# Side-chain replacements in a nanobody designed against a DNA ligase BRCT domain

The target was the BRCT domain of DNA ligase from Campylobacter curvus.

Target sequence: ITQNAFSGKSVVITGTLSRPRDEIKAELEGYGAKVVGSVSKKTDFVLAGSNAGSKLQKAVELGVRVIDEGEFERLKLEI

Starting nanobody (the binder), numbered sequentially along the chain: QVQLVESGGGLVQAGGSLRLSCAASGRTSSIFAVGWFRQAPGKEREIVGAILISYGLTYYADSVRGRVTISRDYAQNTVYLQMNSLKPEDTAVYYCAAVRSGRLTFRHMLGQANYWGQGTQVTVSS

Structure prediction before any mutation:
Amino acid sequence: ITQNAFSGKSVVITGTLSRPRDEIKAELEGYGAKVVGSVSKKTDFVLAGSNAGSKLQKAVELGVRVIDEGEFERLKLEI
Amino acid sequence: QVQLVESGGGLVQAGGSLRLSCAASGRTSSIFAVGWFRQAPGKEREIVGAILISYGLTYYADSVRGRVTISRDYAQNTVYLQMNSLKPEDTAVYYCAAVRSGRLTFRHMLGQANYWGQGTQVTVSS
């Protein structure tokens, strides 16, 4: 198991990001994350872009960690 | 620096309504989320609900769900807590708090808040 912020983490992407969703997904998967399609109590965090919708709402309701794109970029610098 | 000032508290009969305001000043553009908390005498401070400022999304504790609404007026840097169908057990000092970081876990907002207001008393009589 690698020692970065994303390794072994389940992540949901929602909303509009500054780069294509497929690129962000591939990047997260390259760091060892699992990008999943729905939010559950076992989701490690939601990466939210602008105009995020029902997945962000579910994360808020379930108490799942929410990060924005700026925080994602900051965490990548820590790898 | 961010300063938060609550207002709108007071005495209300059970079944009534109040709207609380949380006015923010200072470097308000850095606020990621605002939460409402309350503390009744002899009890620990608890979250009532919260809003992610840029997204307008709201979270509500189970104890108040369906009875409260959080909204924002970002032109005036103010977040509101509308409370309806008030009960004597809603009697408490109500606080607003703000989180500056681009990350938040709502279950842990009590420990993640960077700024707190002074509080406003809400008293619900039977």
């Amino acid at each position: 198991i690698t020692q970065n912020a994303f390794s072994g983490k389940s992540v949901v992407i929602t909303g509009t990001l500054s780069r294509p969703r497929d690129e962000i997904k591939a990047e997260l998967e390259g760091y060892g994350a699992k990008v999943v399609g729905s939010v559950s109590k076992k989701t490690d965090f939601v990466l939210a872009g602008s105009n995020a919708g029902s997945k962000l709402q579910k994360a808020v309701e379930l108490g799942v960690r929410v990060i924005d794109e700026g925080e994602f970029e900051r965490l990548k610098l820590e790898i | 620096q961010v300063q938060l000032v609550e207002s709108g508290g007071g005495l209300v009969q059970a079944g009534g309504s109040l709207r609380l305001s949380c006015a923010a000043s200072g470097r308000t553009s850095s606020i990621f989320a605002v939460g409402w908390f309350r503390q009744a005498p002899g009890k620990e401070r608890e979250i009532v609900g919260a809003i992610l400022i840029s997204y307008g999304l709201t979270y509500y504790a189970d104890s108040v769900r369906g009875r409260v609404t959080i909204s924002r007026d970002y032109a005036q840097n103010t977040v509101y807590l509308q409370m309806n169908s008030l009960k004597p057990e809603d009697t408490a000092v109500y606080y607003c708090a703000a989180v500056r970081s681009g990350r938040l876990t709502f279950r842990h907002m009590l420990g993640q808040a960077n700024y707190w207001g002074q509080g406003t008393q809400v008293t619900v009589s039977s």

All structures and binding outcomes here are computed predictions, not experimental measurements.

## Target Val60 and the interface margins

With valine in place of Tyr59 and lysine in place of Phe106, the binder's predicted affinity decreased. Binder Phe106, in CDR3, had rested against target Val60, which Tyr59, in CDR2, only grazed. The mutant could not be placed reliably on the target. A charged lysine may have suited this nonpolar surface poorly, although the replacements were not separated.

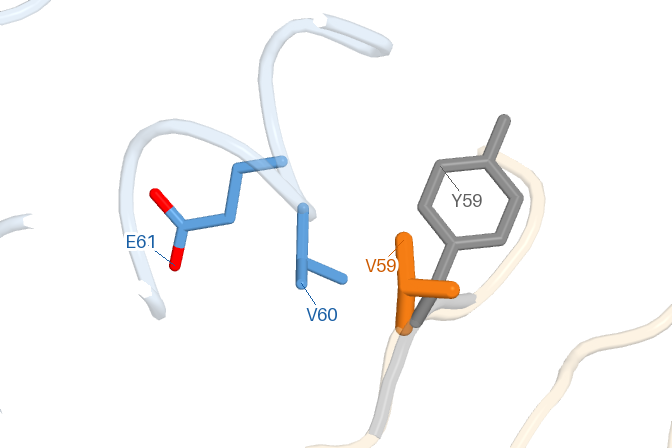
Valine in place of binder Tyr59, overlaid on the earlier pose near target Val60 and Glu61, with the old side chain gray, the new one orange and target residues blue. The close-ups each come from a single predicted structure, whose polar contacts are dashed; some don't hold up in repeat predictions, and the text doesn't count them.

The mutant with valine in place of both Phe32 (CDR1) and Thr58 (CDR2) was predicted to lose affinity. The original residues had only brushed target Asp68 and Val60, respectively, yet no dependable binding arrangement emerged. Such marginal contacts did not explain the loss.

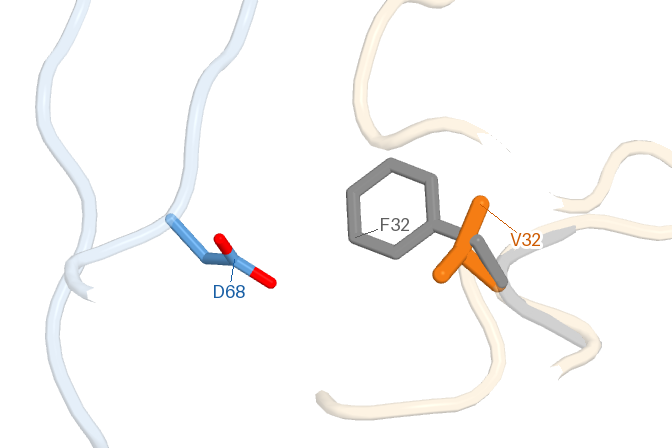
Valine in place of binder Phe32, overlaid on the earlier pose beside target Asp68.

Glycine in place of Thr105 and aspartate in place of Asn114, both in CDR3, were examined next. They left predicted binding essentially unchanged. Binder position 105 skimmed target Gly63 and Arg65 with either residue, and position 114 made no persistent contact, so neither original side chain appeared to contribute much.

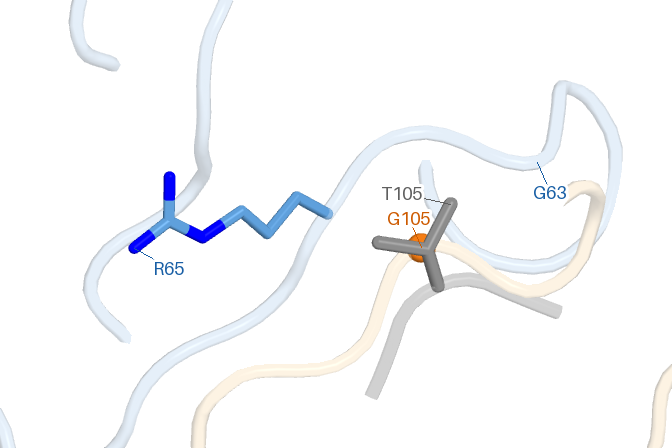
Glycine in place of binder Thr105, with target Gly63 and Arg65.

Leucine in place of Thr58, with tryptophan in place of Phe106, appeared neutral for predicted binding. The tryptophan still lay against target Val60, while Leu58 lost its faint contact there. The binder shifted, gaining hydrogen bonds from Gly102 and Arg103 to the backbone of target Val66 and Gly63, but losing packing of Tyr55 on target Ala52 and of Leu57 on target Leu56. These changes may have offset each other, and the starting design remained the current lead.

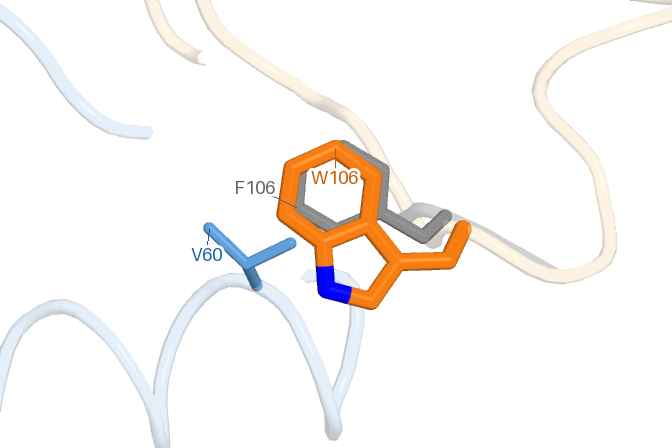
Tryptophan in place of binder Phe106 beside target Val60, with the old binder overlaid on the new pose.

## CDR2 and the backbone contact with target Val66

For leucine in place of Phe32 and methionine in place of Tyr55, the model indicated impaired binding. Binder Tyr55, in CDR2, had hydrogen-bonded to the backbone of target Ala48 and Gly49 and packed against Ala48, Ala52 and Leu56. Methionine offers neither a ring nor a hydroxyl, which plausibly mattered more than altering Phe32's faint contact. The mutant's position on the target was uncertain.

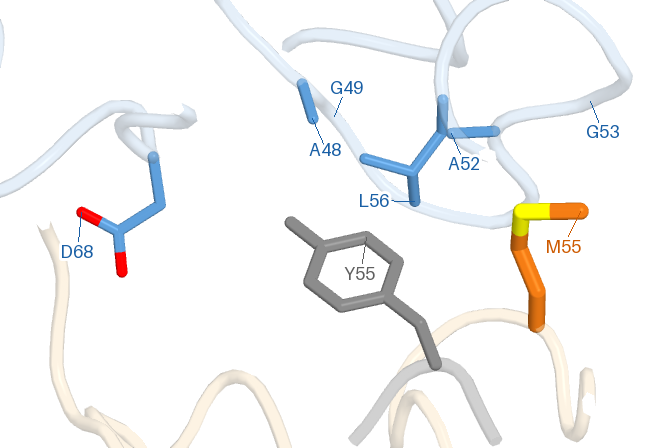
Methionine in place of binder Tyr55, with target Ala48, Gly49, Ala52 and Leu56.

Isoleucine in place of Tyr55 and valine in place of Leu57 produced looser predicted binding than the current lead. Binder Leu57 had leaned on Leu56 and Gln57 in a target helix. No reliable complex was obtained, perhaps because the shorter, branched side chains could not reach as far and isoleucine could not supply the tyrosine's hydrogen bonding.

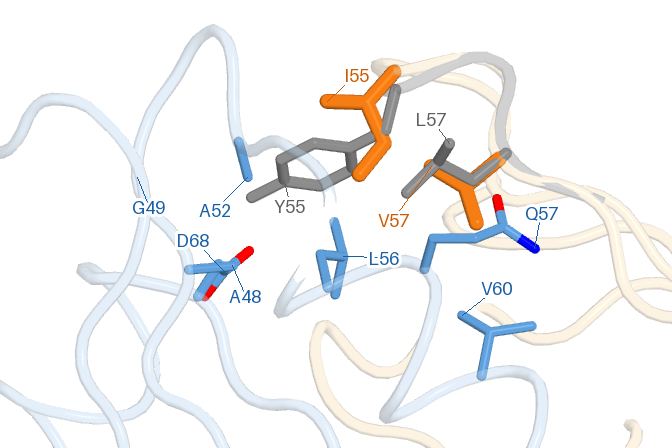
Isoleucine in place of binder Tyr55 and valine in place of Leu57, overlaid on the earlier pose near target Ala48, Leu56 and Gln57.

With histidine in place of Tyr59 and aspartate in place of Leu104, computed affinity fell. Binder Leu104, in CDR3, had formed a main-chain hydrogen bond with the backbone of target Val66, and the mutant found no well-defined pose. Aspartate could in principle make the same bond, so its charge, or the change at Tyr59, may have been responsible.

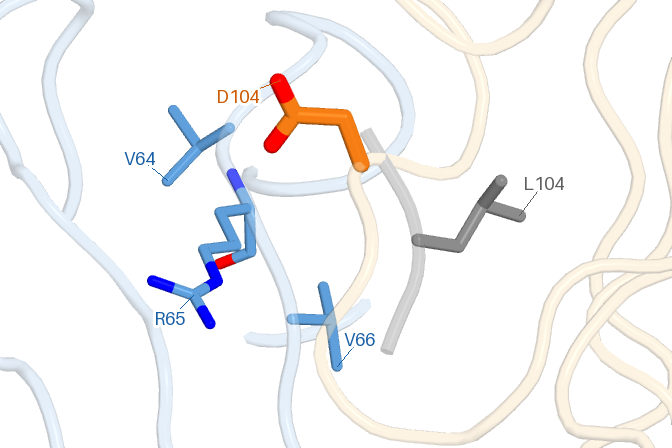
Aspartate in place of binder Leu104, with target Val64, Arg65 and Val66.

The mutant with proline in place of Tyr55 and histidine in place of Tyr59 was also expected to lose affinity. It too could not be positioned with confidence. Proline removed the ring and hydroxyl that had engaged the target around Ala48, and may also have distorted CDR2.

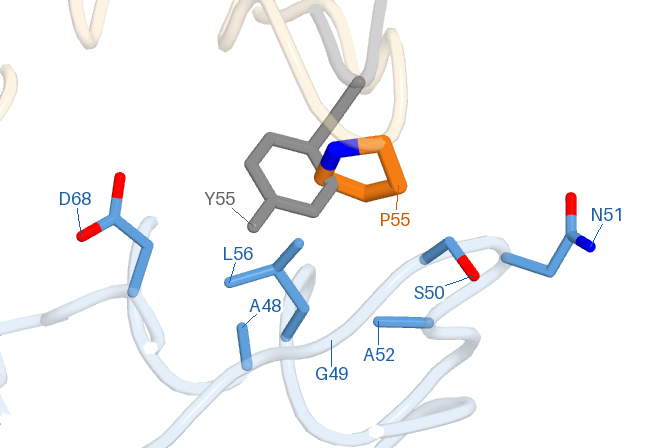
Proline in place of binder Tyr55, with target Ala48, Gly49, Ala52 and Leu56.

## CDR3 along target Gly63 to Glu71, and neighbouring CDR2 contacts

Isoleucine in place of Leu104 was combined with asparagine in place of Thr105. The pair helped predicted binding. Binder Ile104 kept the backbone bond to target Val66, and Asn105 hydrogen-bonded to the backbone of target Gly63, which threonine had merely skimmed. That bond offered a plausible explanation, though isoleucine may have contributed. Both replacements were carried forward in the current lead.

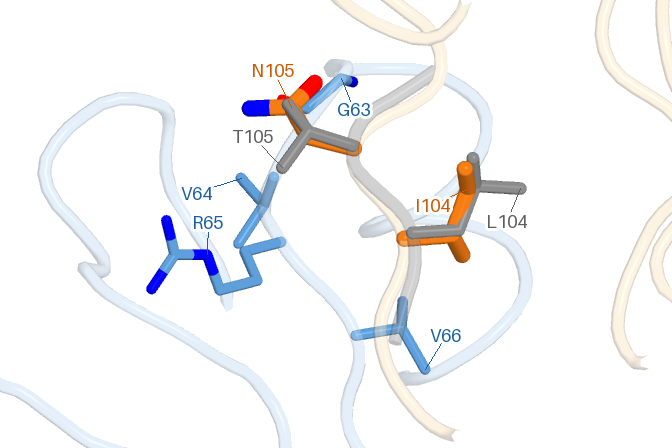
Isoleucine in place of binder Leu104 and asparagine in place of Thr105, with target Gly63 to Val66.

Proline in place of Tyr55, with lysine in place of Gly102, amounted to a large loss in predicted binding. Binder Gly102 had been hydrogen-bonded to target Asp68, backbone to backbone. The mutant had no credible pose, possibly because it both removed Tyr55's contacts and introduced a long side chain where the main chains met.

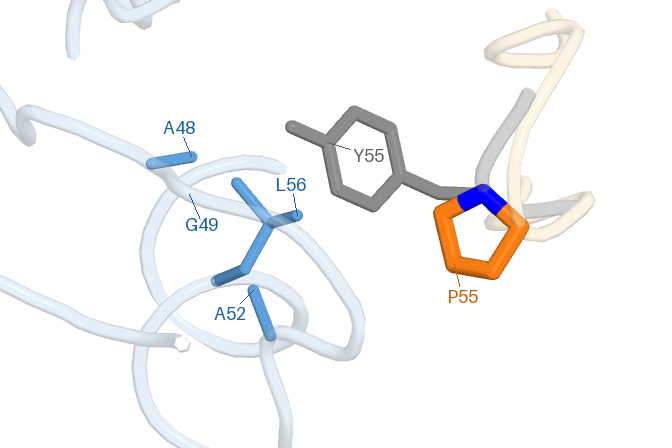
Proline in place of binder Tyr55, overlaid on the earlier pose near target Ala48, Gly49, Ala52 and Leu56.

For serine in place of Gly102 and tyrosine in place of Phe106, modelling pointed to impaired binding. The binder moved, and Ser102 bonded to the backbone of target Val66 instead of Asp68. Tyr106 only grazed target Val60, and Tyr55 lost its hydrogen bond to target Gly49 and its packing on Ala52. New packing by binder Phe32, Leu52 and Arg103 apparently did not compensate.

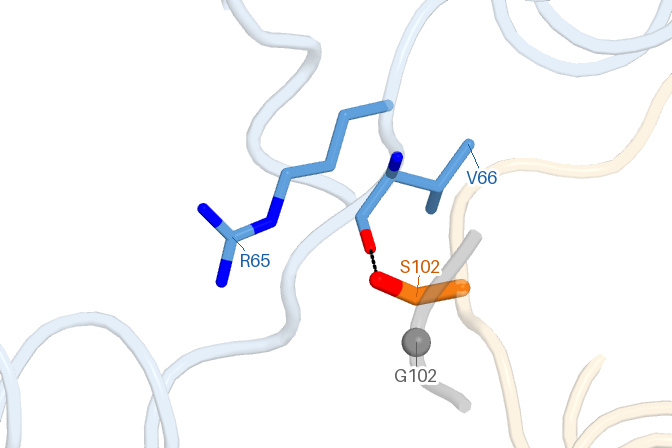
Serine in place of binder Gly102 near target Arg65 and Val66, with the old binder overlaid on the new pose.

Phenylalanine in place of Leu57 and glutamine in place of Tyr59 gave looser modelled binding than the current lead. Binder Phe57 reached target Val60 as well as Leu56 and Gln57, and Gln59 packed against Val60 as the tyrosine had in the current lead. However, binder Asn105 lost its bond to target Gly63, which may have outweighed the added packing.

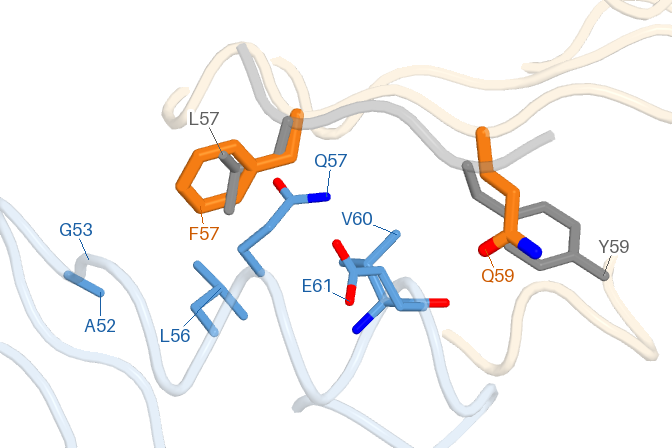
Phenylalanine in place of binder Leu57 and glutamine in place of Tyr59, with target Leu56, Gln57 and Val60.

With methionine in place of Asn105 and aspartate in place of Arg107, predicted affinity declined. Binder Met105 lay against target Arg65 but gave up the bond to Gly63. Arg107, also in CDR3, had hydrogen-bonded to the backbone of target Leu62 and packed against Gly63, whereas the short aspartate scarcely reached either. Lost bonding to the target's backbone was a likely cause.

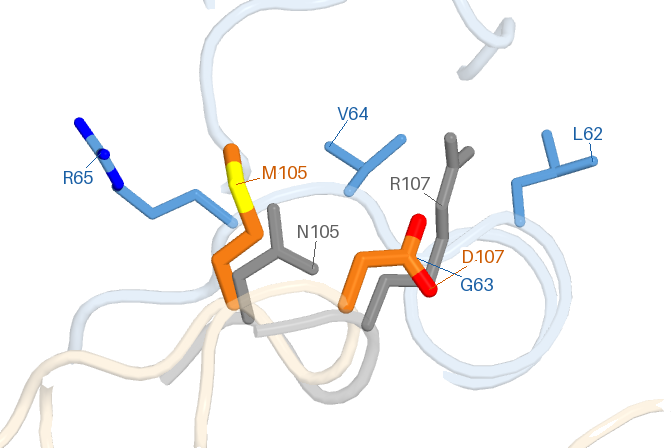
Methionine in place of binder Asn105 and aspartate in place of Arg107, with target Leu62, Gly63 and Arg65.

The mutant with aspartate in place of Arg103 and tyrosine in place of Arg107 was predicted to gain affinity by a wide margin. Binder Arg103 had formed a salt bridge with target Glu71 but sat near the like charges of Arg65 and Arg74. Asp103 paired with Arg65 instead and kept the packing on Ile67 and Glu71, although it now shared Glu71's charge. Tyr107 hydrogen-bonded to the backbone of target Glu61 and covered Leu62 and Gly63. Better charge matching and ring packing may both have helped, and the pair entered the current lead.

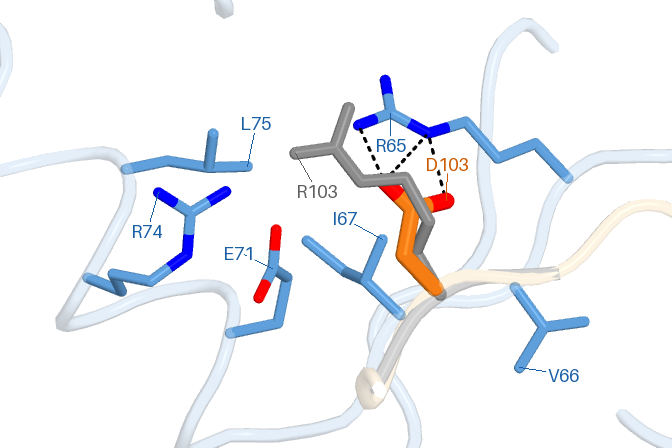
Aspartate in place of binder Arg103, with target Arg65, Ile67, Glu71 and Arg74.

## Around target Asp68

Asparagine in place of Phe32 was paired with serine in place of Thr58. Together they helped predicted binding and were retained in the current lead. Binder Phe32 had by then come to pack against target Asp68, whereas Asn32 only brushed it. Ser58 grazed target Val60 as threonine had, and Tyr59 lost its packing there. These reduced contacts did not explain the gain.

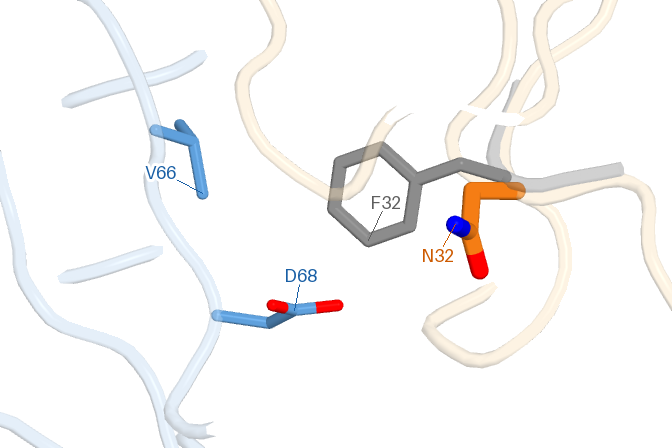
Asparagine in place of binder Phe32, with target Val66 and Asp68.

Tyrosine in place of Gly102, with valine in place of Ile104, represented a large loss in computed binding. Binder Val104 preserved the backbone bond to target Val66, but Tyr102 lost the one to Asp68 and only skimmed Ile67, Glu71 and Arg74. The bulky ring probably prevented the main chains from approaching closely, although a cost from valine could not be excluded.

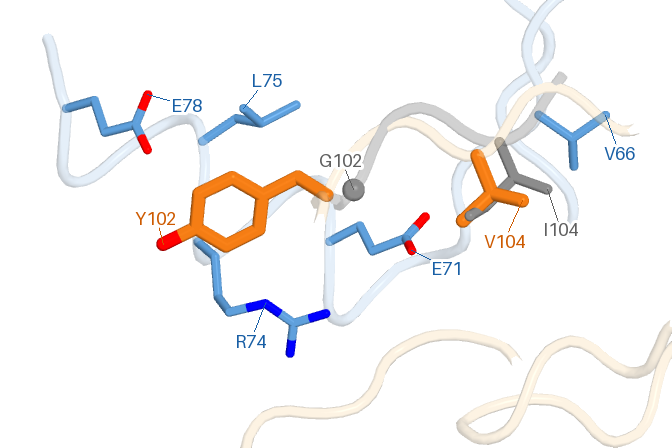
Tyrosine in place of binder Gly102 and valine in place of Ile104 near target Val66, Glu71 and Arg74, with the old binder overlaid on the new pose.

## The interface as a whole

The best design carried Asn32, Ser58, Asp103, Ile104, Asn105 and Tyr107. It was predicted to bind far better than the starting nanobody, with a confidently modelled interface.

Final sequence: QVQLVESGGGLVQAGGSLRLSCAASGRTSSINAVGWFRQAPGKEREIVGAILISYGLSYYADSVRGRVTISRDYAQNTVYLQMNSLKPEDTAVYYCAAVRSGDINFYHMLGQANYWGQGTQVTVSS

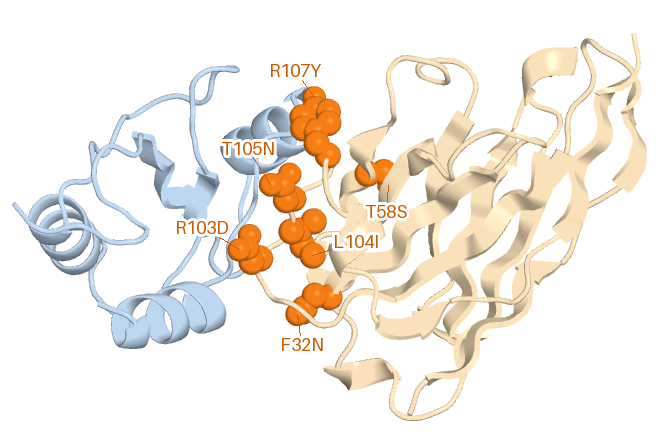
The final complex, with the target pale blue, the binder pale orange and side chains that differ from the start as orange spheres.

In CDR2, the predictions favored Tyr55, hydrogen-bonded to the backbone of target Ala48 and Gly49 and packed against Ala52 and Leu56. Nonpolar Leu57 covered target Leu56, Gln57 and Val60, while Leu52 met Val66 and Tyr59 met Gly63.

In CDR3, they favored glycine at 102 and a bulky aliphatic residue at 104, which made backbone bonds to target Asp68 and Val66. Between them, an acidic residue at 103 faced target Arg65. Phenylalanine or tryptophan at 106 suited target Val60, and tyrosine at 107 suited Gly63. Asparagine was favored at 105, although its hydrogen bond was not evident in the final model, as were small polar residues at the marginal positions 32 and 58.

The predictions argued against replacing binder Tyr55, Leu57 or Tyr59, adding a side chain at 102, or placing aspartate at 104 or 107 or lysine at 106. Because every mutant combined two replacements, these preferences remained inferences, best supported at Tyr55 and Gly102, where varied replacements all accompanied weaker predicted binding.